# Antibody Fv variants against an HTH cro/C1-type domain-containing protein

Target, an HTH cro/C1-type domain-containing protein: MQSPLRILRKSQGMTLSCVAKGVDIDPGNLSRIERGQQIASLDIAERLVRFFSGKINELEILYPHRYSNCTGASTDIKPQE

Starting Fv: VH: QVQLVQSGAEVKKPGASVKVSCKGSGYTFGDYALHWVRQAPGQRLEWIGEIGPLSGEEYYNQKFKGRVTLTVDISASTAYMELSSLRSEDTAVYYCARQTFDDDDDLSFDVWGQGTLVTVSS VL: DVVMTQSPLSLPVTPGEPASISCRSSQSLEGLFGGTGLNWYLQKPGQSPQLLIYGVSNRFSGVPDRFSGSGSGTDFTLKISRVEAEDVGVYYCMQGFQNQITFGQGTKVEIK

Co-folded model of the target and the binder:
């Protein structure tokens, strides 16, 4: 199972190194944040939100367990106008 | 060619300090975390800590009780491990290793330095 | 800390025969997010460790296909389908799942 941040990053074809450089953190920090092994600082969470143009919010980064698809249910992504 | 080249062997007395260097070449040094791992004679590998060269963030094995300090000089593409208050049980080969991530984002150490023997004897 | 326990600690083998090395973790390496972070390294005599297997079962670049890894949870296995003379050395499992990285004791593979 993957956290919301990891799903988004991979969906855009980006590596850990690419995103980490873009938000000025080490790839190890980003990996731990994505794996729920480290809680991002508010500053890092805000930089990640800006990097992804708001396609993810701070709560999804800070509390990935609340927003993950833990039960195996698919993400329901529907076009909205 | 990606390489990590470490400083030479050291002989120290108990209570002294040692500083081992690890110079990276063939890659962008700031893009990869560096780890330090040691191996006492006939013993298993033991993780010492990690440093992120870009942020300078440090993560340590608690067993060293603050005796270890990791630093980096980005401009020289060189990391350092300093171990203080040396004891005879600190006699070991000390390795630096580059952390990488594969296609599945799993952590591994893909490049290792040649090792630095540190001998602590009276 | 996660304790990694290897078995056997010494493994004399005949060239051409299979070999199998077990690694057990004191805690499950299956987290809610991400991979297991279970690696296998080979340290040949007088050399630095070299990466063989990452993520339980993925062969690192240049590693022969006679090496394979498997397992989940707390139980992991490295297999060598046909041991060659160049495979001698000490094999280590490593967990990088937790923030405190730990290695197994090592398994010394040698030709009998």
């Amino acid at each position: 199972m993957q956290s919301p941040l990891r799903i988004l990053r991979k969906s855009q074809g980006m590596t850990l190194s690419c995103v980490a450089k873009g938000v000025d953190i080490d790839p190890g920090n980003l990996s731990r944040i994505e794996r729920g092994q480290q809680i991002a600082s508010l500053d890092i969470a805000e930089r990640l939100v800006r990097f992804f143009s708001g396609k993810i919010n701070e709560l999804e980064i800070l509390y990935p367990h609340r927003y993950s698809n833990c039960t195996g249910a698919s993400t329901d992504i529907k076009p909205q106008e | 060619q990606v390489q990590l080249v470490q400083s030479g062997a050291e002989v120290k007395k108990p209570g002294a300090s040692v500083k081992v260097s690890c110079k990276g070449s063939g890659y962008t040094f700031g893009d990869y975390a560096l780890h330090w791992v040691r191996q006492a004679p006939g013993q298993r590998l033991e993780w010492i800590g990690e440093i992120g060269p870009l942020s300078g963030e440090e993560y340590y094995n608690q067993k060293f009780k603050g005796r270890v300090t990791l630093t980096v000089d980005i401009s020289a593409s060189t990391a350092y491990m300093e171990l203080s208050s040396l004891r005879s049980e600190d006699t070991a080969v000390y390795y630096c290793a580059r952390q990488t991530f594969d296609d599945d984002d799993d952590l591994s150490f893909d490049v290792w330095g040649q090792g630095t023997l540190v001998t602590v004897s009276s | 800390d996660v304790v990694m326990t290897q078995s056997p600690l010494s493994l004399p083998v005949t060239p051409g025969e299979p070999a199998s090395i077990s690694c057990r973790s004191s805690q499950s390496l299956e987290g809610l997010f991400g991979g297991t972070g279970l690696n296998w390294y080979l340290q040949k005599p007088g050399q630095s460790p070299q990466l063989l297997i990452y993520g339980v079962s993925n062969r690192f670049s240049g590693v022969p296909d006679r090496f394979s890894g498997s397992g989940s949870g707390t139980d992991f296995t490295l297999k060598i389908s046909r041991v060659e003379a160049e495979d001698v050395g000490v094999y280590y499992c490593m967990q990088g799942f937790q923030n405190q990285i730990t290695f197994g004791q090592g398994t010394k593979v040698e030709i009998k």

The site was mostly helical and rich in basic residues, including Arg6, Arg9, Lys10, Lys21, Arg32 and Arg35. The heavy chain also met acidic Asp26 and a patch around Leu16 and Pro27, while the light chain covered the N-terminus, Pro64 and His65.

Antibody residues carry H: (heavy) or L: (light), and target residues have no prefix. Numbering is sequential along each chain. All structures and binding effects described here were computed, not measured.

## 1. H:Pro53 to Met and H:Phe101 to Tyr

Predicted affinity was about the same as for the starting design. In CDR-H2, H:Met53 made a backbone hydrogen bond to Asp26, which the proline had only grazed. In CDR-H3, H:Phe101 had lain against Leu16, Pro27, Gly28 and Ser31, whereas tyrosine kept just Leu16 and Pro27. Gains and losses may have cancelled, and the start remained the running best.

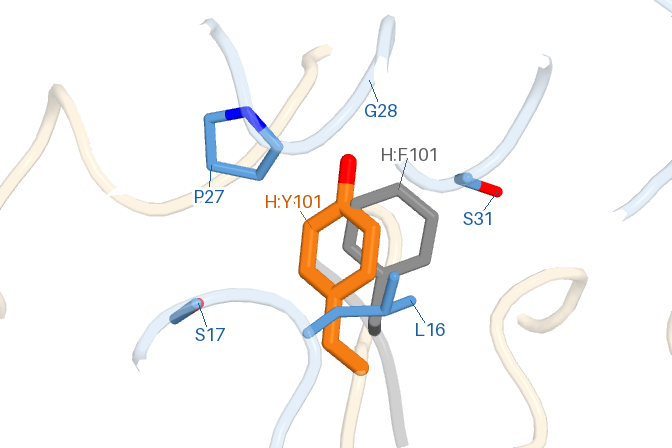
H:Phe101 (gray) to Tyr (orange), with target residues including Leu16, Pro27, Gly28 and Ser31 in blue. Here and below, any dashes link polar atoms that lie close in one sampled model; only those that persist from model to model count as bonds in the text.

## 2. H:Leu54 to His

This mutation left predicted affinity essentially unchanged and was not kept. Both residues made a backbone hydrogen bond to Asp26, an interaction that need not depend on the side chain. Elsewhere, H:Asp105 exchanged a salt bridge with Arg9 for one with Arg35.

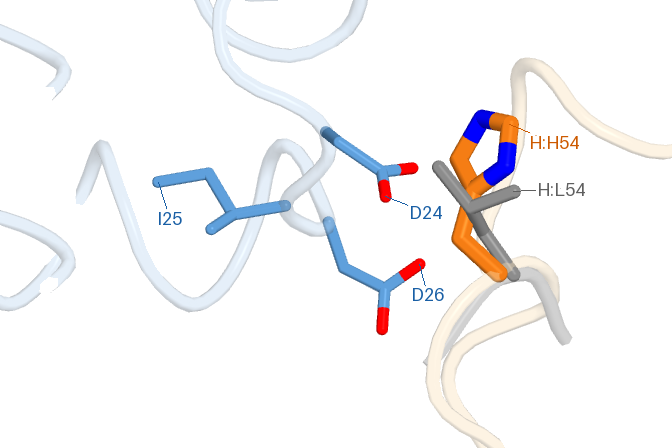
H:Leu54 to His beside target Asp24, Ile25 and Asp26.

## 3. H:Asp31 to Trp and H:Phe101 to Ile

The pair gave a poorer predicted binder, which could not be placed reliably on the target. Tryptophan cannot reproduce the salt bridge from H:Asp31 to Lys21, and isoleucine lacks the flat ring that had covered Pro27 and Gly28. Either loss could have been responsible.

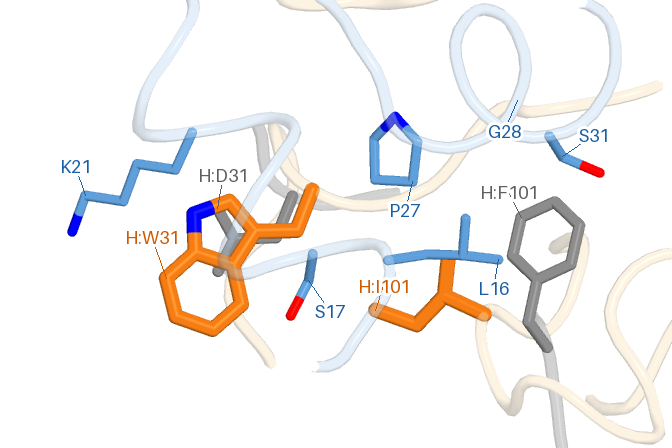
H:Phe101 to Ile and H:Asp31 to Trp, with target Leu16, Lys21, Pro27 and Gly28.

## 4. L:Leu32 to Tyr

The variant was expected to bind about as well as the start, which stayed the running best. Like leucine, tyrosine rested against Met1 and His65, suggesting that this CDR-L1 position had room for a ring but little use for it.

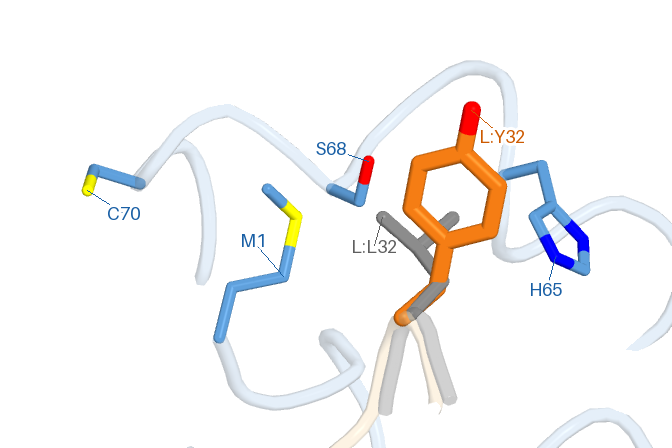
L:Leu32 to Tyr near target Met1, His65, Ser68 and Cys70.

## 5. H:Gly52 to Met and H:Leu54 to Asp

Predicted affinity was lower, and no dependable pose emerged. H:Gly52 had sat at the edge of Asp26, and H:Leu54 had made a backbone hydrogen bond to it. Methionine may have crowded the loop, or the new carboxylate may have been repelled by Asp24 and Asp26.

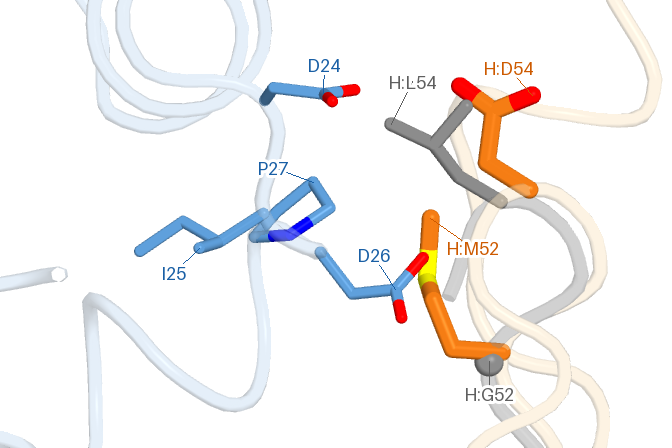
H:Gly52 to Met and H:Leu54 to Asp, overlaid on the earlier pose beside target Asp24 through Pro27.

## 6. H:Gly30 to Thr

This CDR-H1 variant was a better predicted binder and became the running best. Glycine had brushed Asp26, and threonine only brushed Pro27, so direct contact explained little. Nearby, H:Asp31 gained a backbone hydrogen bond to Ser17 and H:Leu54 settled against Ile25, although H:Asp105 lost its hold on Arg9 and Leu16. A less flexible residue may have helped position its neighbours.

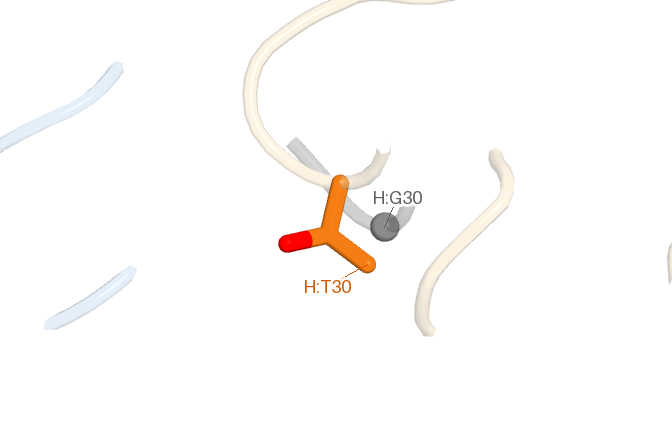
H:Gly30 to Thr, with no target residue near enough to draw.

## 7. H:Gly52 to His and H:Leu107 to Thr

Together these were expected to reduce affinity sharply, and the binding pose was uncertain. H:Gly52 had only skimmed Asp26, and H:Leu107 had no consistent target contact, so lost contacts did not explain the drop. Crowding at H:52 or altered support for CDR-H3 were both plausible.

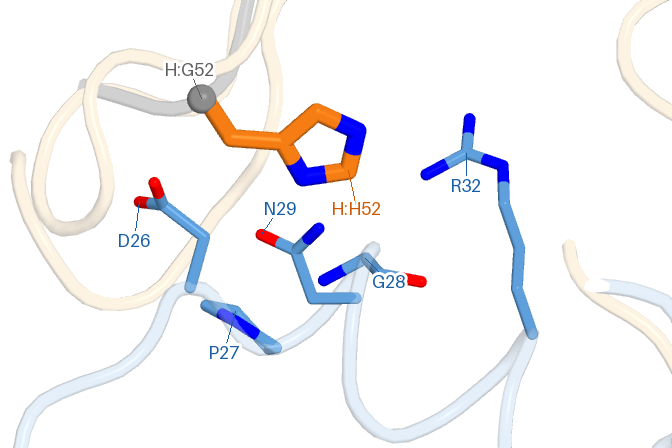
H:Gly52 to His, overlaid on the earlier pose with target Asp26 through Asn29 and Arg32.

## 8. H:Tyr32 to Asp

The result was a poorer predicted binder with no reliable pose. The tyrosine had made only glancing contact with Pro27. Its ring may have supported the antibody's own loops, or a charge may have been unwelcome there.

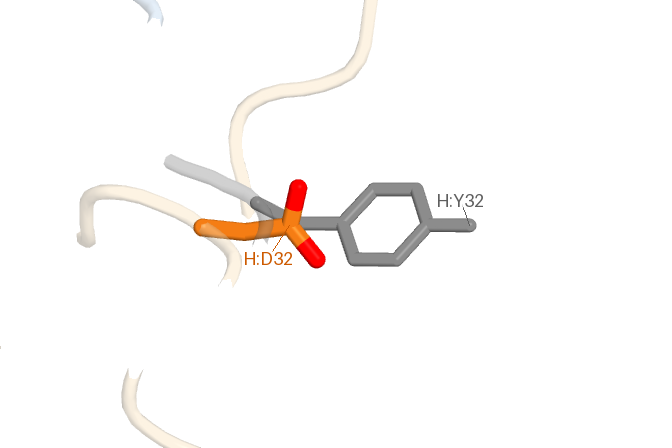
H:Tyr32 to Asp, with no target residue within drawing distance.

## 9. H:Asp105 to Thr

Predicted affinity hardly moved, and the running best stood. The aspartate had formed a salt bridge with Lys10, while threonine made no lasting contact. That bridge apparently contributed little, as often happens when ion pairs compete with water.

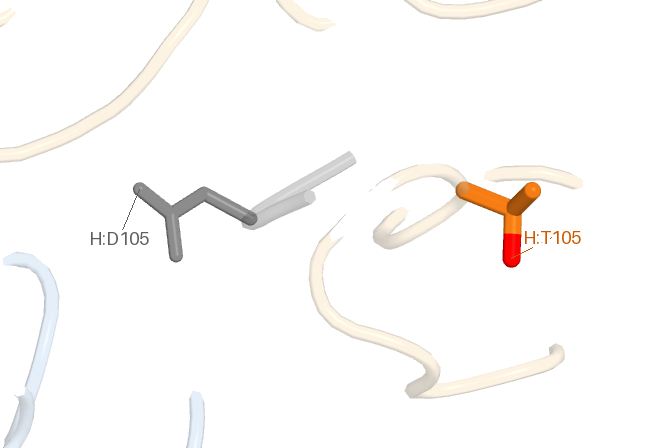
H:Asp105 to Thr, with the old binder overlaid on the new pose and no target residue near enough to draw.

## 10. H:Leu54 to Asp and H:Asp105 to Gly

This variant was expected to be a weaker binder, and its placement was unresolved. In the running best, H:Leu54 lay against Asp24 and Ile25 and made its backbone bond to Asp26. Since trial 9 had tolerated losing the H:Asp105 bridge to Lys10, suspicion fell on putting H:Asp54 among acidic residues. Glycine could also have loosened CDR-H3, however.

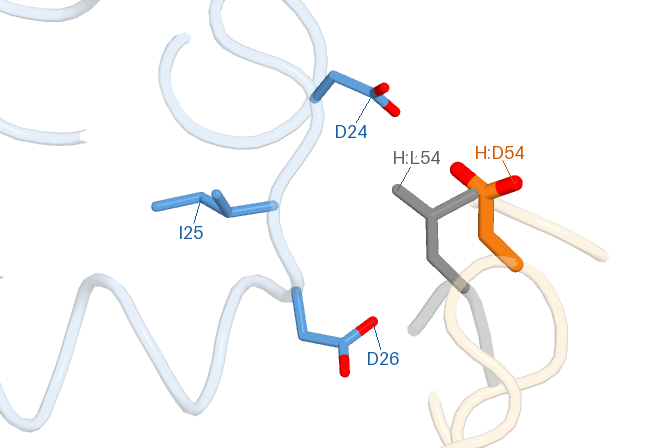
H:Leu54 to Asp next to target Asp24, Ile25 and Asp26.

## 11. H:Gly52 to Lys and L:Phe97 to Trp

Predicted affinity was much lower, with no trustworthy pose. L:Phe97 had made backbone hydrogen bonds to Arg35 and Gln37, which a larger ring might have disturbed. Lysine could in principle have paired with Asp26, but the space beside H:Gly52 may have been too tight for it.

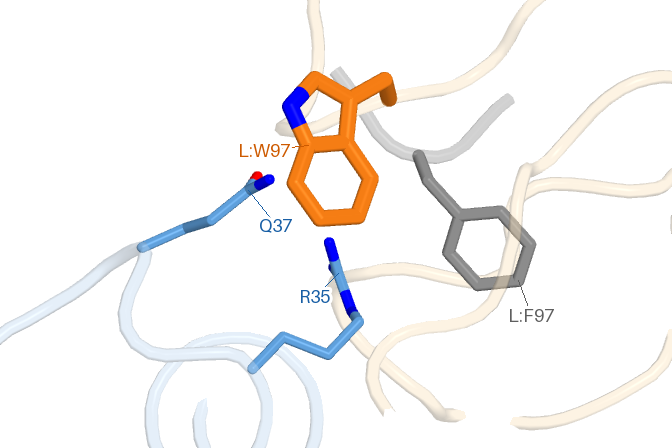
L:Phe97 to Trp, overlaid on the earlier pose with target Arg35 and Gln37.

## 12. H:Tyr59 to Asn and L:Phe33 to Tyr

These mutations were expected to reduce affinity, and the complex could not be modelled with confidence. H:Tyr59 had hydrogen-bonded to Asn29 and Gln38 while leaning on Arg32, a span that asparagine probably could not cover. L:Phe33 had nestled among Met1, Gln2, Ser3, Arg35, Pro64, His65 and Ser68, where an added hydroxyl might not have fitted.

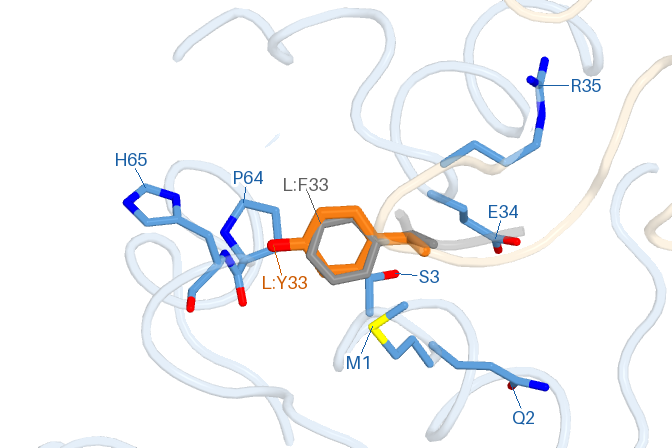
L:Phe33 to Tyr among target Met1 through Ser3, Arg35, Pro64 and His65.

## 13. H:Glu50 to Gly and L:Phe33 to Asn

A far poorer predicted binder resulted, without a settled pose. The mutations removed both the carboxylate that paired with Arg32 and the ring between the target's N-terminus and His65. Either could have been costly, but their shares could not be separated.

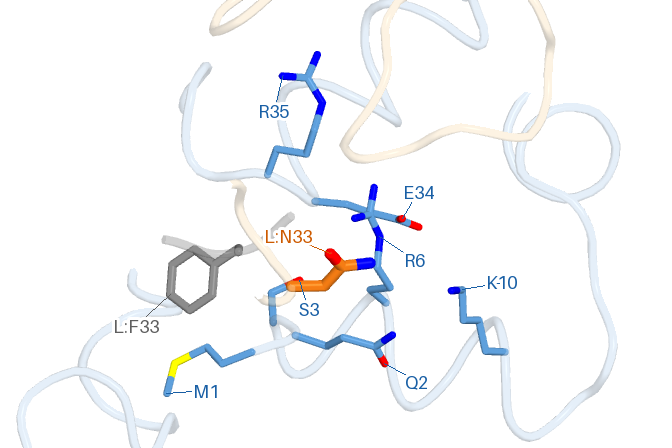
L:Phe33 to Asn, overlaid on the earlier pose near target Met1 through Ser3, Arg6 and Arg35.

## 14. H:Glu57 to Ser and L:Gly35 to Pro

Predicted affinity was much higher, and both mutations entered the running best. H:Glu57 had hydrogen-bonded to Asn29. Serine kept that partner and added packing and hydrogen bonds with Asp26, including a backbone bond. H:Gly56 also gained a backbone bond to Asp26, and H:Thr30 bonded to Lys21.

A small, neutral hydroxyl plausibly let CDR-H2 close around a carboxylate that glutamate had repelled. L:Pro35 only grazed Arg6, where glycine had no regular contact, but it may have contributed by stiffening CDR-L1.

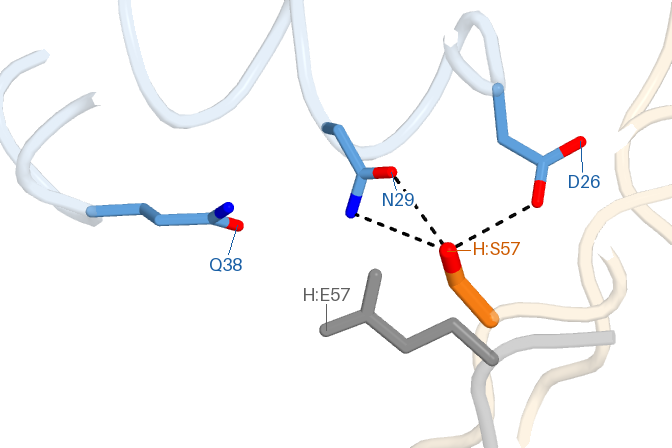
H:Glu57 to Ser with target Asp26, Asn29 and Gln38.

## 15. H:Tyr32 to His and H:Ala33 to Asp

The pair was expected to enhance affinity and was carried forward. Neither old residue had consistently touched the target in the running best. H:Asp33 now accepted a hydrogen bond from the backbone of Gly28, and H:His32 lightly touched Pro27. The new bond was a plausible cause, though it was not tested alone. Unlike the aspartate of trial 8, histidine also preserved a ring at H:32.

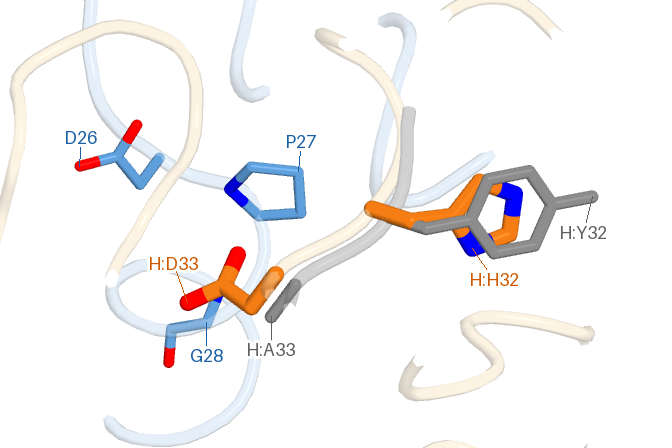
H:Ala33 to Asp and H:Tyr32 to His beside target Asp26, Pro27 and Gly28.

## 16. H:Gly52 to Tyr and H:Asp103 to Lys

This design was expected to be a much weaker binder. H:Tyr52 pressed against Asp26 and Pro27 more than glycine had, but H:Pro53 lost its packing there, suggesting displacement. H:Asp103 had formed a salt bridge with Arg9 and a backbone hydrogen bond to Lys10. Lysine kept only a faint contact with Lys10 and brought positive charge to a basic surface.

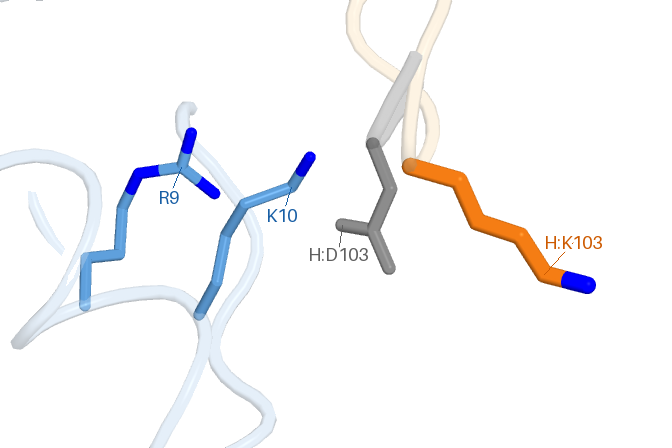
H:Asp103 to Lys near target Arg9 and Lys10.

## 17. H:Glu50 to Tyr

With tyrosine here, predicted affinity was lower. The salt bridge to Arg32 gave way to a hydrogen bond and packing, and H:Gly56 and H:Ser57 lost their backbone bonds to Asp26. A neutral ring seemed an inadequate substitute for the charge, and its bulk may have nudged CDR-H2.

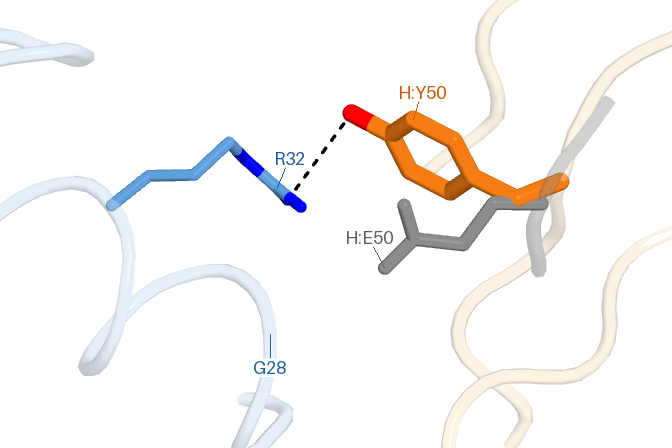
H:Glu50 to Tyr with target Gly28 and Arg32.

## 18. H:Gly56 to Ile and H:Asp106 to Tyr

The variant was a much poorer predicted binder, and its pose shifted. H:Asp106 had formed salt bridges with Arg6 and Arg35, hydrogen-bonded to Ser31 and touched Leu16, whereas tyrosine found no stable partner. H:Ile56 lost glycine's backbone bond to Asp26 and merely brushed Gln80. Lost charge pairing, a distorted CDR-H2 or both could have caused the drop.

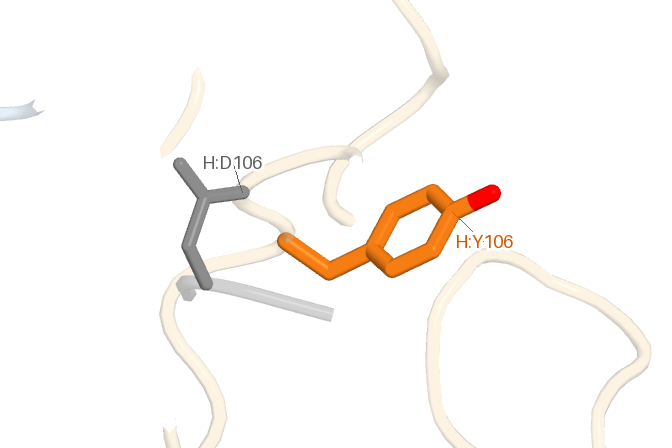
H:Asp106 to Tyr, with the old binder overlaid on the new pose and no target residue close enough to show.

## The final design and what the predictions favored

The best design overall came from trial 15: VH: QVQLVQSGAEVKKPGASVKVSCKGSGYTFTDHDLHWVRQAPGQRLEWIGEIGPLSGSEYYNQKFKGRVTLTVDISASTAYMELSSLRSEDTAVYYCARQTFDDDDDLSFDVWGQGTLVTVSS VL: DVVMTQSPLSLPVTPGEPASISCRSSQSLEGLFGPTGLNWYLQKPGQSPQLLIYGVSNRFSGVPDRFSGSGSGTDFTLKISRVEAEDVGVYYCMQGFQNQITFGQGTKVEIK

It carried H:Gly30 to Thr, H:Tyr32 to His, H:Ala33 to Asp, H:Glu57 to Ser and L:Gly35 to Pro. Its predicted affinity was much higher than the start's, and its interface was modelled with confidence.

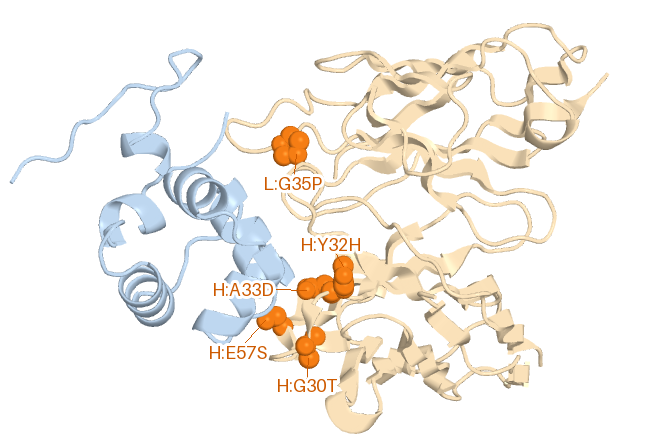
The final complex, with the target pale blue, the binder pale orange and side chains that differ from the start as orange spheres.

The predictions favored acidic side chains facing the target's basic ones: H:Asp31 at Lys21, H:Glu50 at Arg32, H:Asp103 at Arg9, and H:Asp106 between Arg6 and Arg35. Of these, only H:Glu50 was tested alone. Around Asp26 they favored a compact, uncharged loop offering hydrogen bonds, with glycine at H:52 and H:56 and serine at H:55 and H:57. Nearby, H:Thr30 and H:Asp33 supplied polar partners for Lys21 and the Gly28 backbone. Aromatic rings at H:Tyr59, H:Phe101 and L:Phe33 provided much of the packing.

The clearest things to avoid were aspartate at H:32 and tyrosine at H:50. Every variant with a bulky residue at H:52, aspartate at H:54 or a replacement for L:Phe33 also had lower predicted affinity, although each carried a second mutation. Overall, the predictions favored matching charge locally, with acids toward the basic helices and small, neutral residues around Asp26.